# Replacements in a nanobody against 6-carboxy-5,6,7,8-tetrahydropterin synthase

The starting design is a 122-residue nanobody (VHH) modelled against 6-carboxy-5,6,7,8-tetrahydropterin synthase from Nosocomiicoccus, where it lies across a helical patch and an adjoining loop. All structures and binding outcomes here are computed, and none comes from experiment.

Target sequence: MFYNYEITKEFHFSASHQLDYLPEGHQCKRLHGHNYIVKVTLGSDELNDDGFVTDFGLLKPIKVFIDENLNHRHLNDVFDFKTTSENIAKFFYEKIKNELNMDNVVEVAVSETPKTSARYRELR

Starting binder sequence: QVQLQESGGGLVQPGGSLRLSCAASGFTLKLYIMSWVRQAPGEGREWVSAIRSSTGTTYYADSVKGRFTIARDNVKNTLYLLMDSLKSDDTAVYYCARNMFASPGIDNIDIWGQGTQVTVSS

Backbone model:
Amino acid sequence: MFYNYEITKEFHFSASHQLDYLPEGHQCKRLHGHNYIVKVTLGSDELNDDGFVTDFGLLKPIKVFIDENLNHRHLNDVFDFKTTSENIAKFFYEKIKNELNMDNVVEVAVSETPKTSARYRELR
Amino acid sequence: QVQLQESGGGLVQPGGSLRLSCAASGFTLKLYIMSWVRQAPGEGREWVSAIRSSTGTTYYADSVKGRFTIARDNVKNTLYLLMDSLKSDDTAVYYCARNMFASPGIDNIDIWGQGTQVTVSS
Repeated sequence: MFYNYEITKEFHFSASHQLDYLPEGHQCKRLHGHNYIVKVTLGSDELNDDGFVTDFGLLKPIKVFIDENLNHRHLNDVFDFKTTSENIAKFFYEKIKNELNMDNVVEVAVSETPKTSARYRELR
Repeated sequence: QVQLQESGGGLVQPGGSLRLSCAASGFTLKLYIMSWVRQAPGEGREWVSAIRSSTGTTYYADSVKGRFTIARDNVKNTLYLLMDSLKSDDTAVYYCARNMFASPGIDNIDIWGQGTQVTVSS
């Protein structure tokens, strides 16, 4: 379903990780770091009385989670899944939708570089 | 919206078997370590078993090793505990639980189920 209005908020953090399960010689198997960008998109067909889709302040728990657990951390110590951008995107999407109860989340995108992005959304 | 719903508890005789199930909703099981924790009457919570849902790697407390088997079905988003050779001191409420971080342990649990009663009595 498409919304008439969508808004996006970015969150940034720096972290290291490694994808230990990859074959020898693969560069992502080695310890390395990224400056991550997490983009959260929310939607609505109508604006509230103040003219907004949603108050961006409702995403504050996401900033708190990132600052306390991800920023300047080693992701392999935080997450028990393969720490690909795809899985991180799904993790944040589920957290926002089901733990913060924000049913109007459209997608989460995670970028490890300015040139690449992985997105998770639930369709249909 | 996040929920863990246990089932399969009941009354069983010593030496008997039970299978506990835990349906997870609101999150993808494969992204987490999942645990079973039990609480006997008048006692604190005792960690029983854990599984890394991504890999299937399992962990057991010494008191249950060889008798209990933890398993998960990532397609059904469901955790299991197969309990064999049950003894009276296995009597407890059994909780399904989600570990937030990449370490099995009771201190890293962020979501608890409601529990299901297991009673082992002759």

Numbering is sequential along each chain and follows no antibody scheme. The binder's Gln1, Val2 and Gly26 gather at target Asn98. In CDR1, Thr28 hydrogen-bonds to target Lys90 and Glu94, while Leu31 and Tyr32 rest against target Phe91. Binder Ile33, Arg52 and Ser54 surround Asp80 in the target's loop. In CDR3, Arg98 pairs with target Glu99, and Met100 through Ala102 lie along target Phe65, Asn69, Val78 and Asp80.

Each variant is made from the current lead, the best design so far, and compared with it. All replacements are in the binder.

## 1. p.Arg98Tyr

Tyrosine replaces CDR3 Arg98, which forms a salt bridge with target Glu99. The variant is a far poorer predicted binder and is dropped. No reliable pose emerges, but the likely cost is the charge pair, which neutral tyrosine cannot supply.

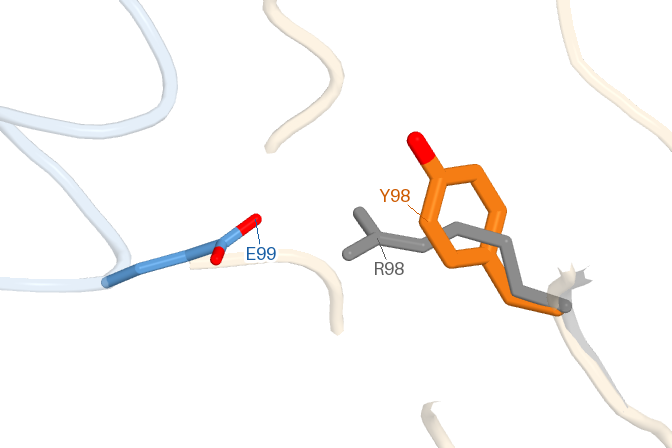
p.Arg98Tyr overlaid on the earlier pose, with the old side chain gray, the new one orange and target Glu99 blue. Only one of the repeated predictions is pictured each time, with dashes for its possible hydrogen bonds; the description keeps to bonds found in a majority of the models.

## 2. p.Tyr32Ala and p.Phe101Met

CDR1 Tyr32, against target Phe91, becomes alanine, and CDR3 Phe101, against target Asn69 and Val78, becomes methionine. The calculation strongly disfavors the pair, so the lead stands. The binder's placement is uncertain. Losing both rings may remove important packing, though their effects cannot be separated.

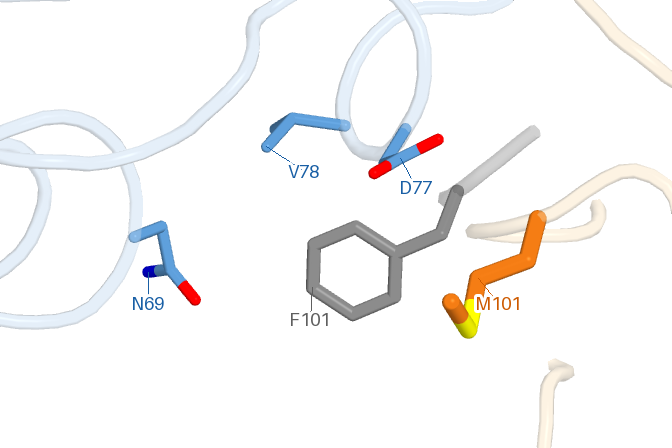
p.Phe101Met overlaid on the earlier pose, with target Asn69, Asp77 and Val78.

## 3. p.Lys30Asp and p.Asp107Glu

CDR1 Lys30 reverses its charge, and CDR3 Asp107 grows by a methylene. Neither original residue has a lasting contact with the target. This variant outperforms the start in silico by a wide margin and becomes the current lead.

The new residues make no lasting contact either, so contacts do not explain the gain. Longer-range electrostatics or loop conformation could contribute, and neither replacement can be credited alone.

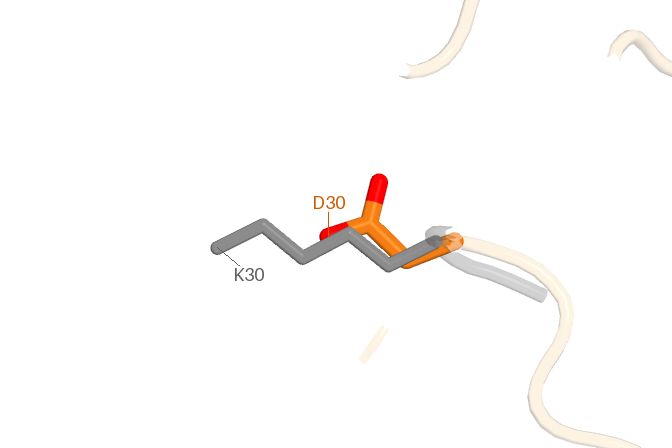
p.Lys30Asp, with no target residue near enough to draw.

## 4. p.Phe27Lys and p.Ala102Ser

CDR1 Phe27, which only grazes target Glu94, becomes lysine. Serine replaces CDR3 Ala102, which lies against target Asp80 and shares a backbone hydrogen bond with target Val78. Together they are predicted to impair binding severely, and neither is kept.

The model settles on no dependable pose. Phe27 may support the fold of CDR1, or a hydroxyl may fit poorly where Ala102 approaches the target.

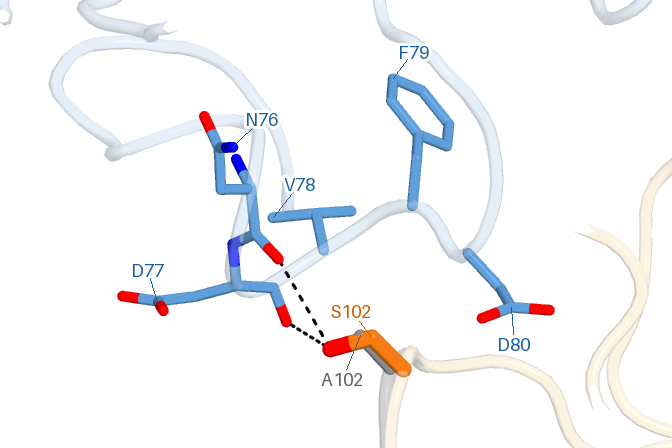
p.Ala102Ser beside target residues Asn76 through Asp80.

## 5. p.Ser54Arg and p.Phe101Lys

Positive charges replace CDR2 Ser54, which in the current lead just brushes target Asp80, and CDR3 Phe101, which contacts target Asn69 and Val78. The variant is expected to be a much weaker binder and is set aside.

It cannot be placed with confidence. Lysine is plausibly a poor substitute for a ring on a partly nonpolar surface, although the arginine may also contribute.

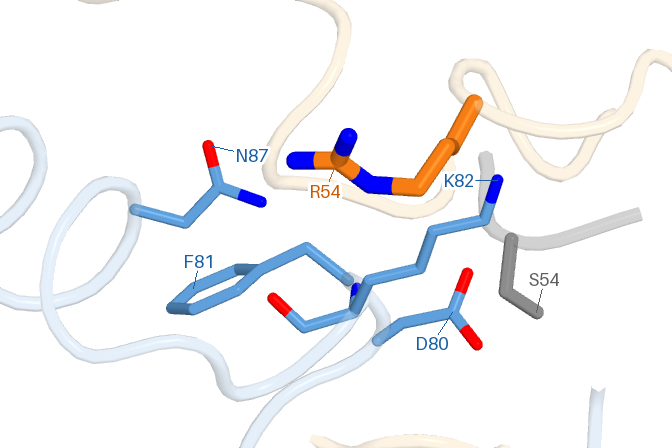
p.Ser54Arg overlaid on the earlier pose, with target Asp80, Phe81, Lys82 and Asn87.

## 6. p.Ser53Leu

Leucine replaces CDR2 Ser53, which has only a glancing contact with target Asp80. The variant underperforms badly in silico, leaving the lead unchanged. Leu53 finds no steady partner on the target. A bulky nonpolar group probably suits the space beside this acidic residue less well than a small polar one.

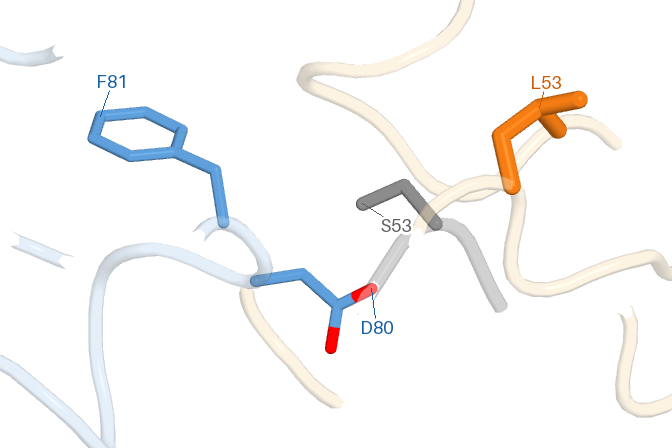
p.Ser53Leu with target Asp80 and Phe81.

## 7. p.Thr28Ser

Serine replaces CDR1 Thr28, which hydrogen-bonds to target Lys90 and Glu94, leans on Lys90 and also bonds to Glu94 through its backbone. The replacement is predicted to improve binding and joins the current lead.

Ser28 keeps the hydrogen bonds but loses the packing against Lys90, and binder Ser54 now meets target Phe81. The hydroxyl seems to be the useful part here, and shedding the methyl may let the binder settle more comfortably.

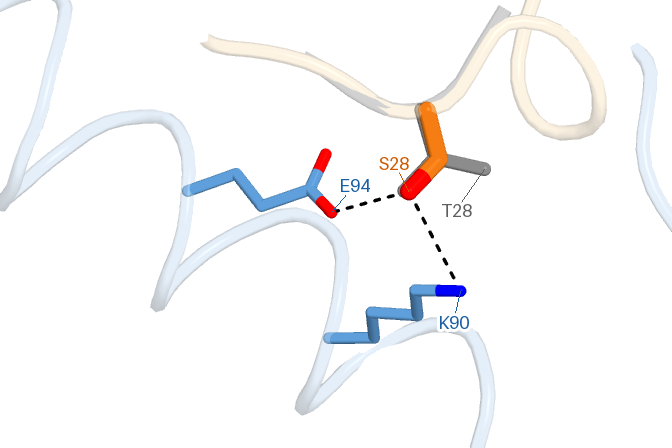
p.Thr28Ser with target Lys90 and Glu94.

## 8. p.Ile33Gly and p.Pro104Ile

CDR1 Ile33, which presses on target Asp80, becomes glycine. CDR3 Pro104, with no persistent target contact, becomes isoleucine. The calculation favors this variant, and both replacements are carried forward.

The Gly33 backbone hydrogen-bonds to target Asp80, while Ile104 has no steady partner. Binder Ser53 gains packing against Asp80, and binder Phe101 reaches target Phe65. Removing a nonpolar side chain may let the carboxylate approach the binder's backbone, but an indirect effect of losing the proline is also possible.

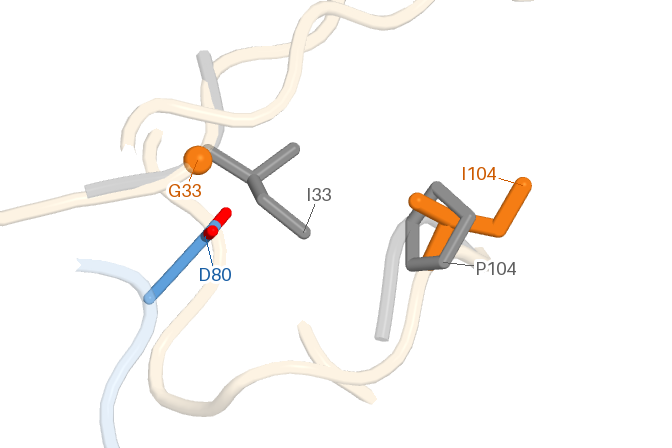
p.Ile33Gly and p.Pro104Ile with target Asp80.

## 9. p.Gly26Ala

CDR1 Gly26, whose backbone hydrogen-bonds to target Asn98, gains a methyl group. Predicted binding is about the same, and the lead keeps glycine.

Ala26 retains the bond and adds packing against Asn98, but binder Gln1 loses its backbone hydrogen bonds to target Asn98 and Asn101. The gain and losses may roughly cancel.

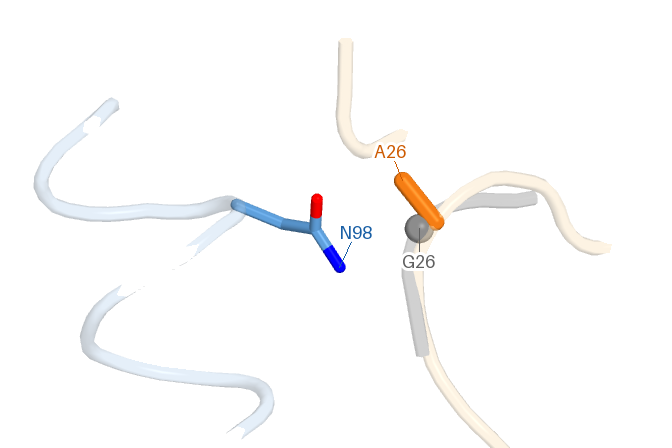
p.Gly26Ala with target Asn98.

## 10. p.Tyr32Met and p.Ile51His

Methionine replaces CDR1 Tyr32, which rests on target Phe91, and histidine replaces CDR2 Ile51, which scarcely reaches target Asp80. In silico the variant is about level with the current lead, which stays.

Met32 still covers Phe91, and His51 remains marginal. Barring compensation between the two, this suggests that a flexible nonpolar side chain can stand in for the ring at position 32.

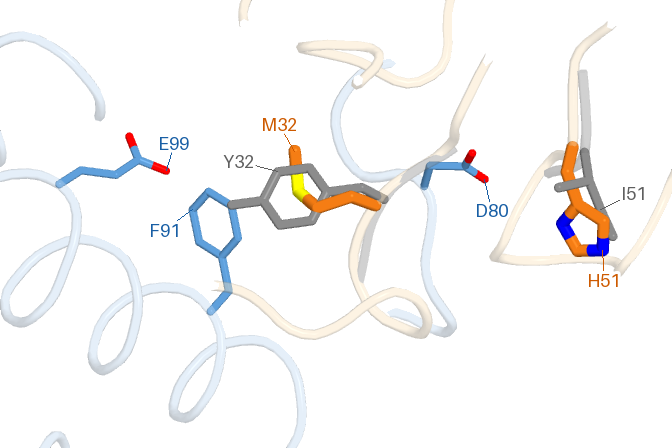
p.Tyr32Met and p.Ile51His with target Asp80, Phe91 and Glu99.

## 11. p.Leu31Asp and p.Ser54His

CDR1 Leu31, now nestled among target Phe81, Asn87, Lys90 and Phe91, becomes aspartate. Histidine replaces CDR2 Ser54, which now hydrogen-bonds to target Asp80 and lies against Asp80 and Phe81. The result is a much poorer predicted binder and is not kept.

The pose shifts. Binder Asp31 and Asp30 form salt bridges with target Lys82, His54 meets target Asp20, and Tyr32 meets target Phe81. Binder Gln1 loses its bonds to target Asn98 and Asn101, and Val2 leaves target Glu99. A carboxylate probably fits poorly in leucine's largely nonpolar site, though the histidine may share responsibility. New salt bridges need not make up for a displaced interface.

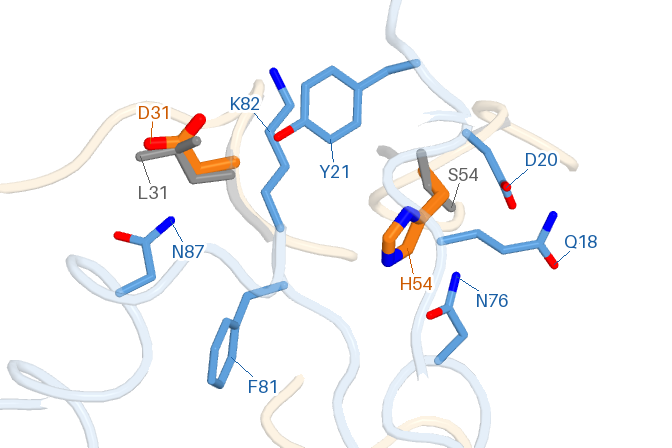
p.Leu31Asp and p.Ser54His, with the old binder overlaid on the new pose, near target Asp20, Phe81, Lys82 and Asn87.

## 12. p.Leu31Gly and p.Phe101Val

CDR1 Leu31, which contacts target Phe81, Asn87, Lys90 and Phe91, becomes glycine. CDR3 Phe101, which spans target Phe65, Asn69 and Val78, becomes valine. The pair is heavily disfavored by the calculation, and the lead holds. No trustworthy pose results, plausibly because two nonpolar anchors shrink at once.

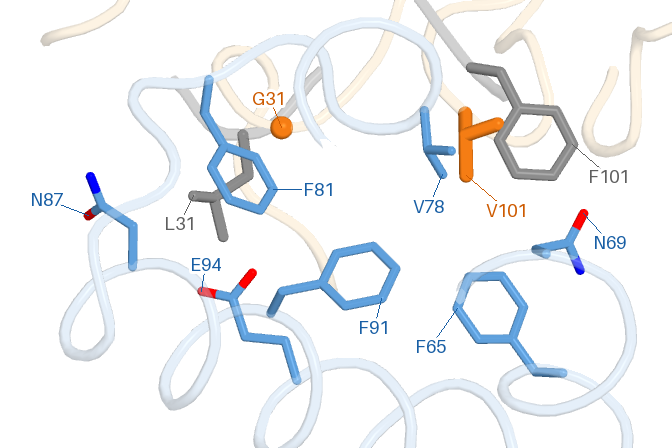
p.Leu31Gly and p.Phe101Val with target Phe65, Asn69, Val78, Phe81, Asn87 and Phe91.

## 13. p.Arg52His

Histidine replaces CDR2 Arg52, which forms a salt bridge with target Asp80 in the starting design but only skims it in the current lead. The variant is expected to be a weaker binder, so arginine stays.

His52 packs and hydrogen-bonds with Asp80, while binder Ser54 loses its packing and part of its hydrogen bonding to that residue. The new contact apparently displaces a more useful arrangement.

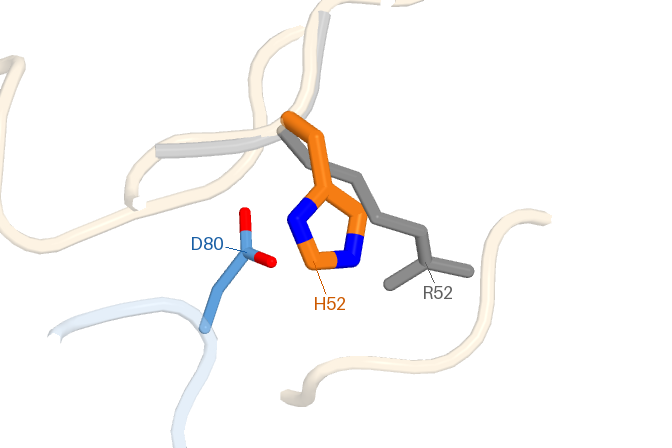
p.Arg52His with target Asp80.

## 14. p.Phe101His

CDR3 Phe101, lying across target Phe65, Asn69 and Val78, becomes histidine. This variant underperforms the current lead in silico and is dropped. His101 keeps only a faint contact with Val78. As the sole replacement, it suggests that a smaller, more polar ring cannot cover this patch as phenylalanine does.

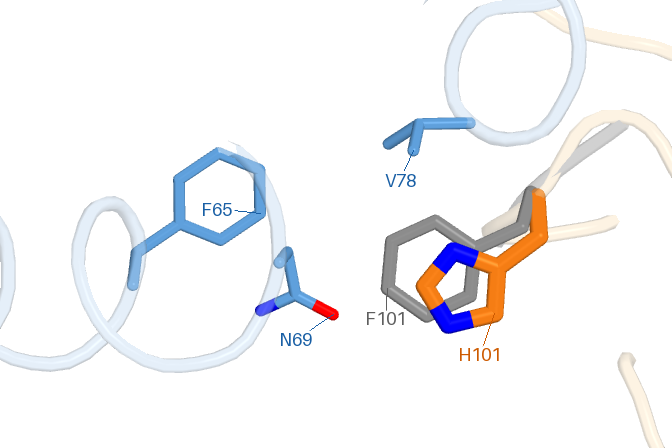
p.Phe101His with target Phe65, Asn69 and Val78.

## 15. p.Ser54Ile

Isoleucine replaces CDR2 Ser54, which bonds to target Asp80 through both backbone and hydroxyl and rests against Asp80 and Phe81. The calculation finds little difference, and serine remains.

Ile54 preserves the backbone hydrogen bonds and extends the packing to target Lys82. The hydroxyl appears dispensable, perhaps because the added packing offsets its loss.

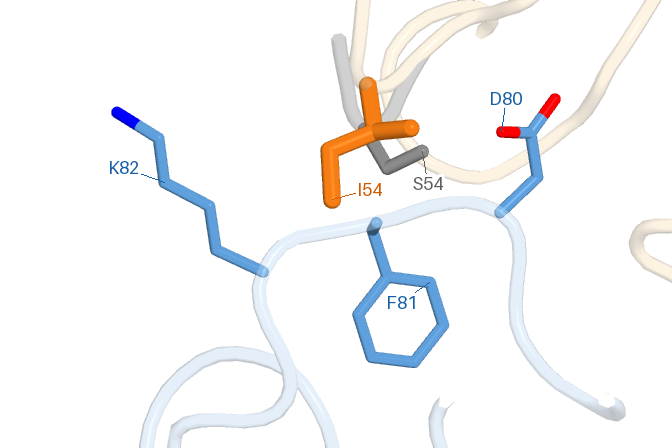
p.Ser54Ile with target Asp80, Phe81 and Lys82.

## 16. p.Leu31Phe and p.Ser53Thr

Phenylalanine replaces CDR1 Leu31 amid target Phe81, Asn87, Lys90 and Phe91. Threonine replaces CDR2 Ser53, which sits against target Asp80 and bonds to it through backbone and hydroxyl. The pair is predicted to impair binding and is not adopted.

Phe31 keeps leucine's contacts and adds target Glu94, but binder Ser28 loses its hydrogen bond to target Lys90. Thr53 lacks serine's bond to the Asp80 backbone. Extra bulk at either position may disturb nearby polar contacts.

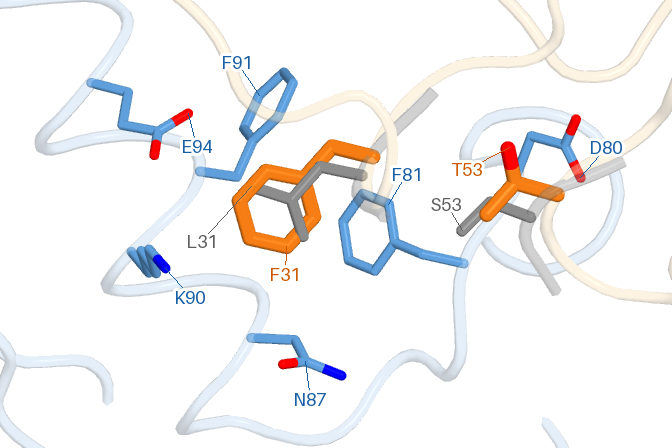
p.Leu31Phe and p.Ser53Thr with target Asp80, Phe81, Asn87, Lys90, Phe91 and Glu94.

## The best design

Variant 8 ranks highest, carrying p.Thr28Ser, p.Lys30Asp, p.Ile33Gly, p.Pro104Ile and p.Asp107Glu. It is a far better predicted binder than the start, and its interface is modelled with confidence.

Final binder sequence: QVQLQESGGGLVQPGGSLRLSCAASGFSLDLYGMSWVRQAPGEGREWVSAIRSSTGTTYYADSVKGRFTIARDNVKNTLYLLMDSLKSDDTAVYYCARNMFASIGIENIDIWGQGTQVTVSS

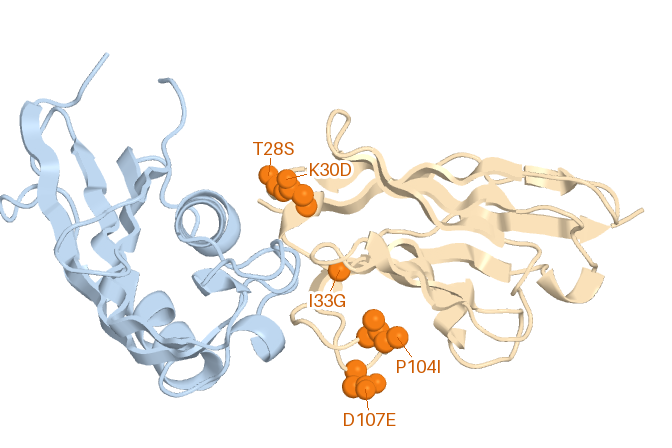
The final complex, with the target pale blue, the binder pale orange and side chains that differ from the start as orange spheres.

## What this target wants from a binder

The predictions favor two nonpolar anchors: binder Leu31 against target Phe81 and Phe91, and binder Phe101 over target Phe65, Asn69 and Val78. Every variant altering either is disfavored, although Leu31 is never changed alone. They also favor binder Arg98 opposite target Glu99 and a serine at position 28 beside target Lys90 and Glu94.

Around target Asp80, the favored arrangement uses the backbone of binder residues 33, 53 and 54, with serine at 53 and arginine rather than histidine at 52. Nearby, binder Ala102 pairs with the backbone of target Val78. The binder's Gly33 with Ile104, and Asp30 with Glu107, are supported only as pairs. Alanine at 26, isoleucine at 54, and methionine at 32 together with histidine at 51 are tolerated without gain.

The predictions argue against removing the charge at binder position 98, placing a bulky nonpolar group at 53, making the anchors smaller or more polar, or combining lysine at 27 with serine at 102. They give no advantage to an added contact that costs neighboring hydrogen bonds.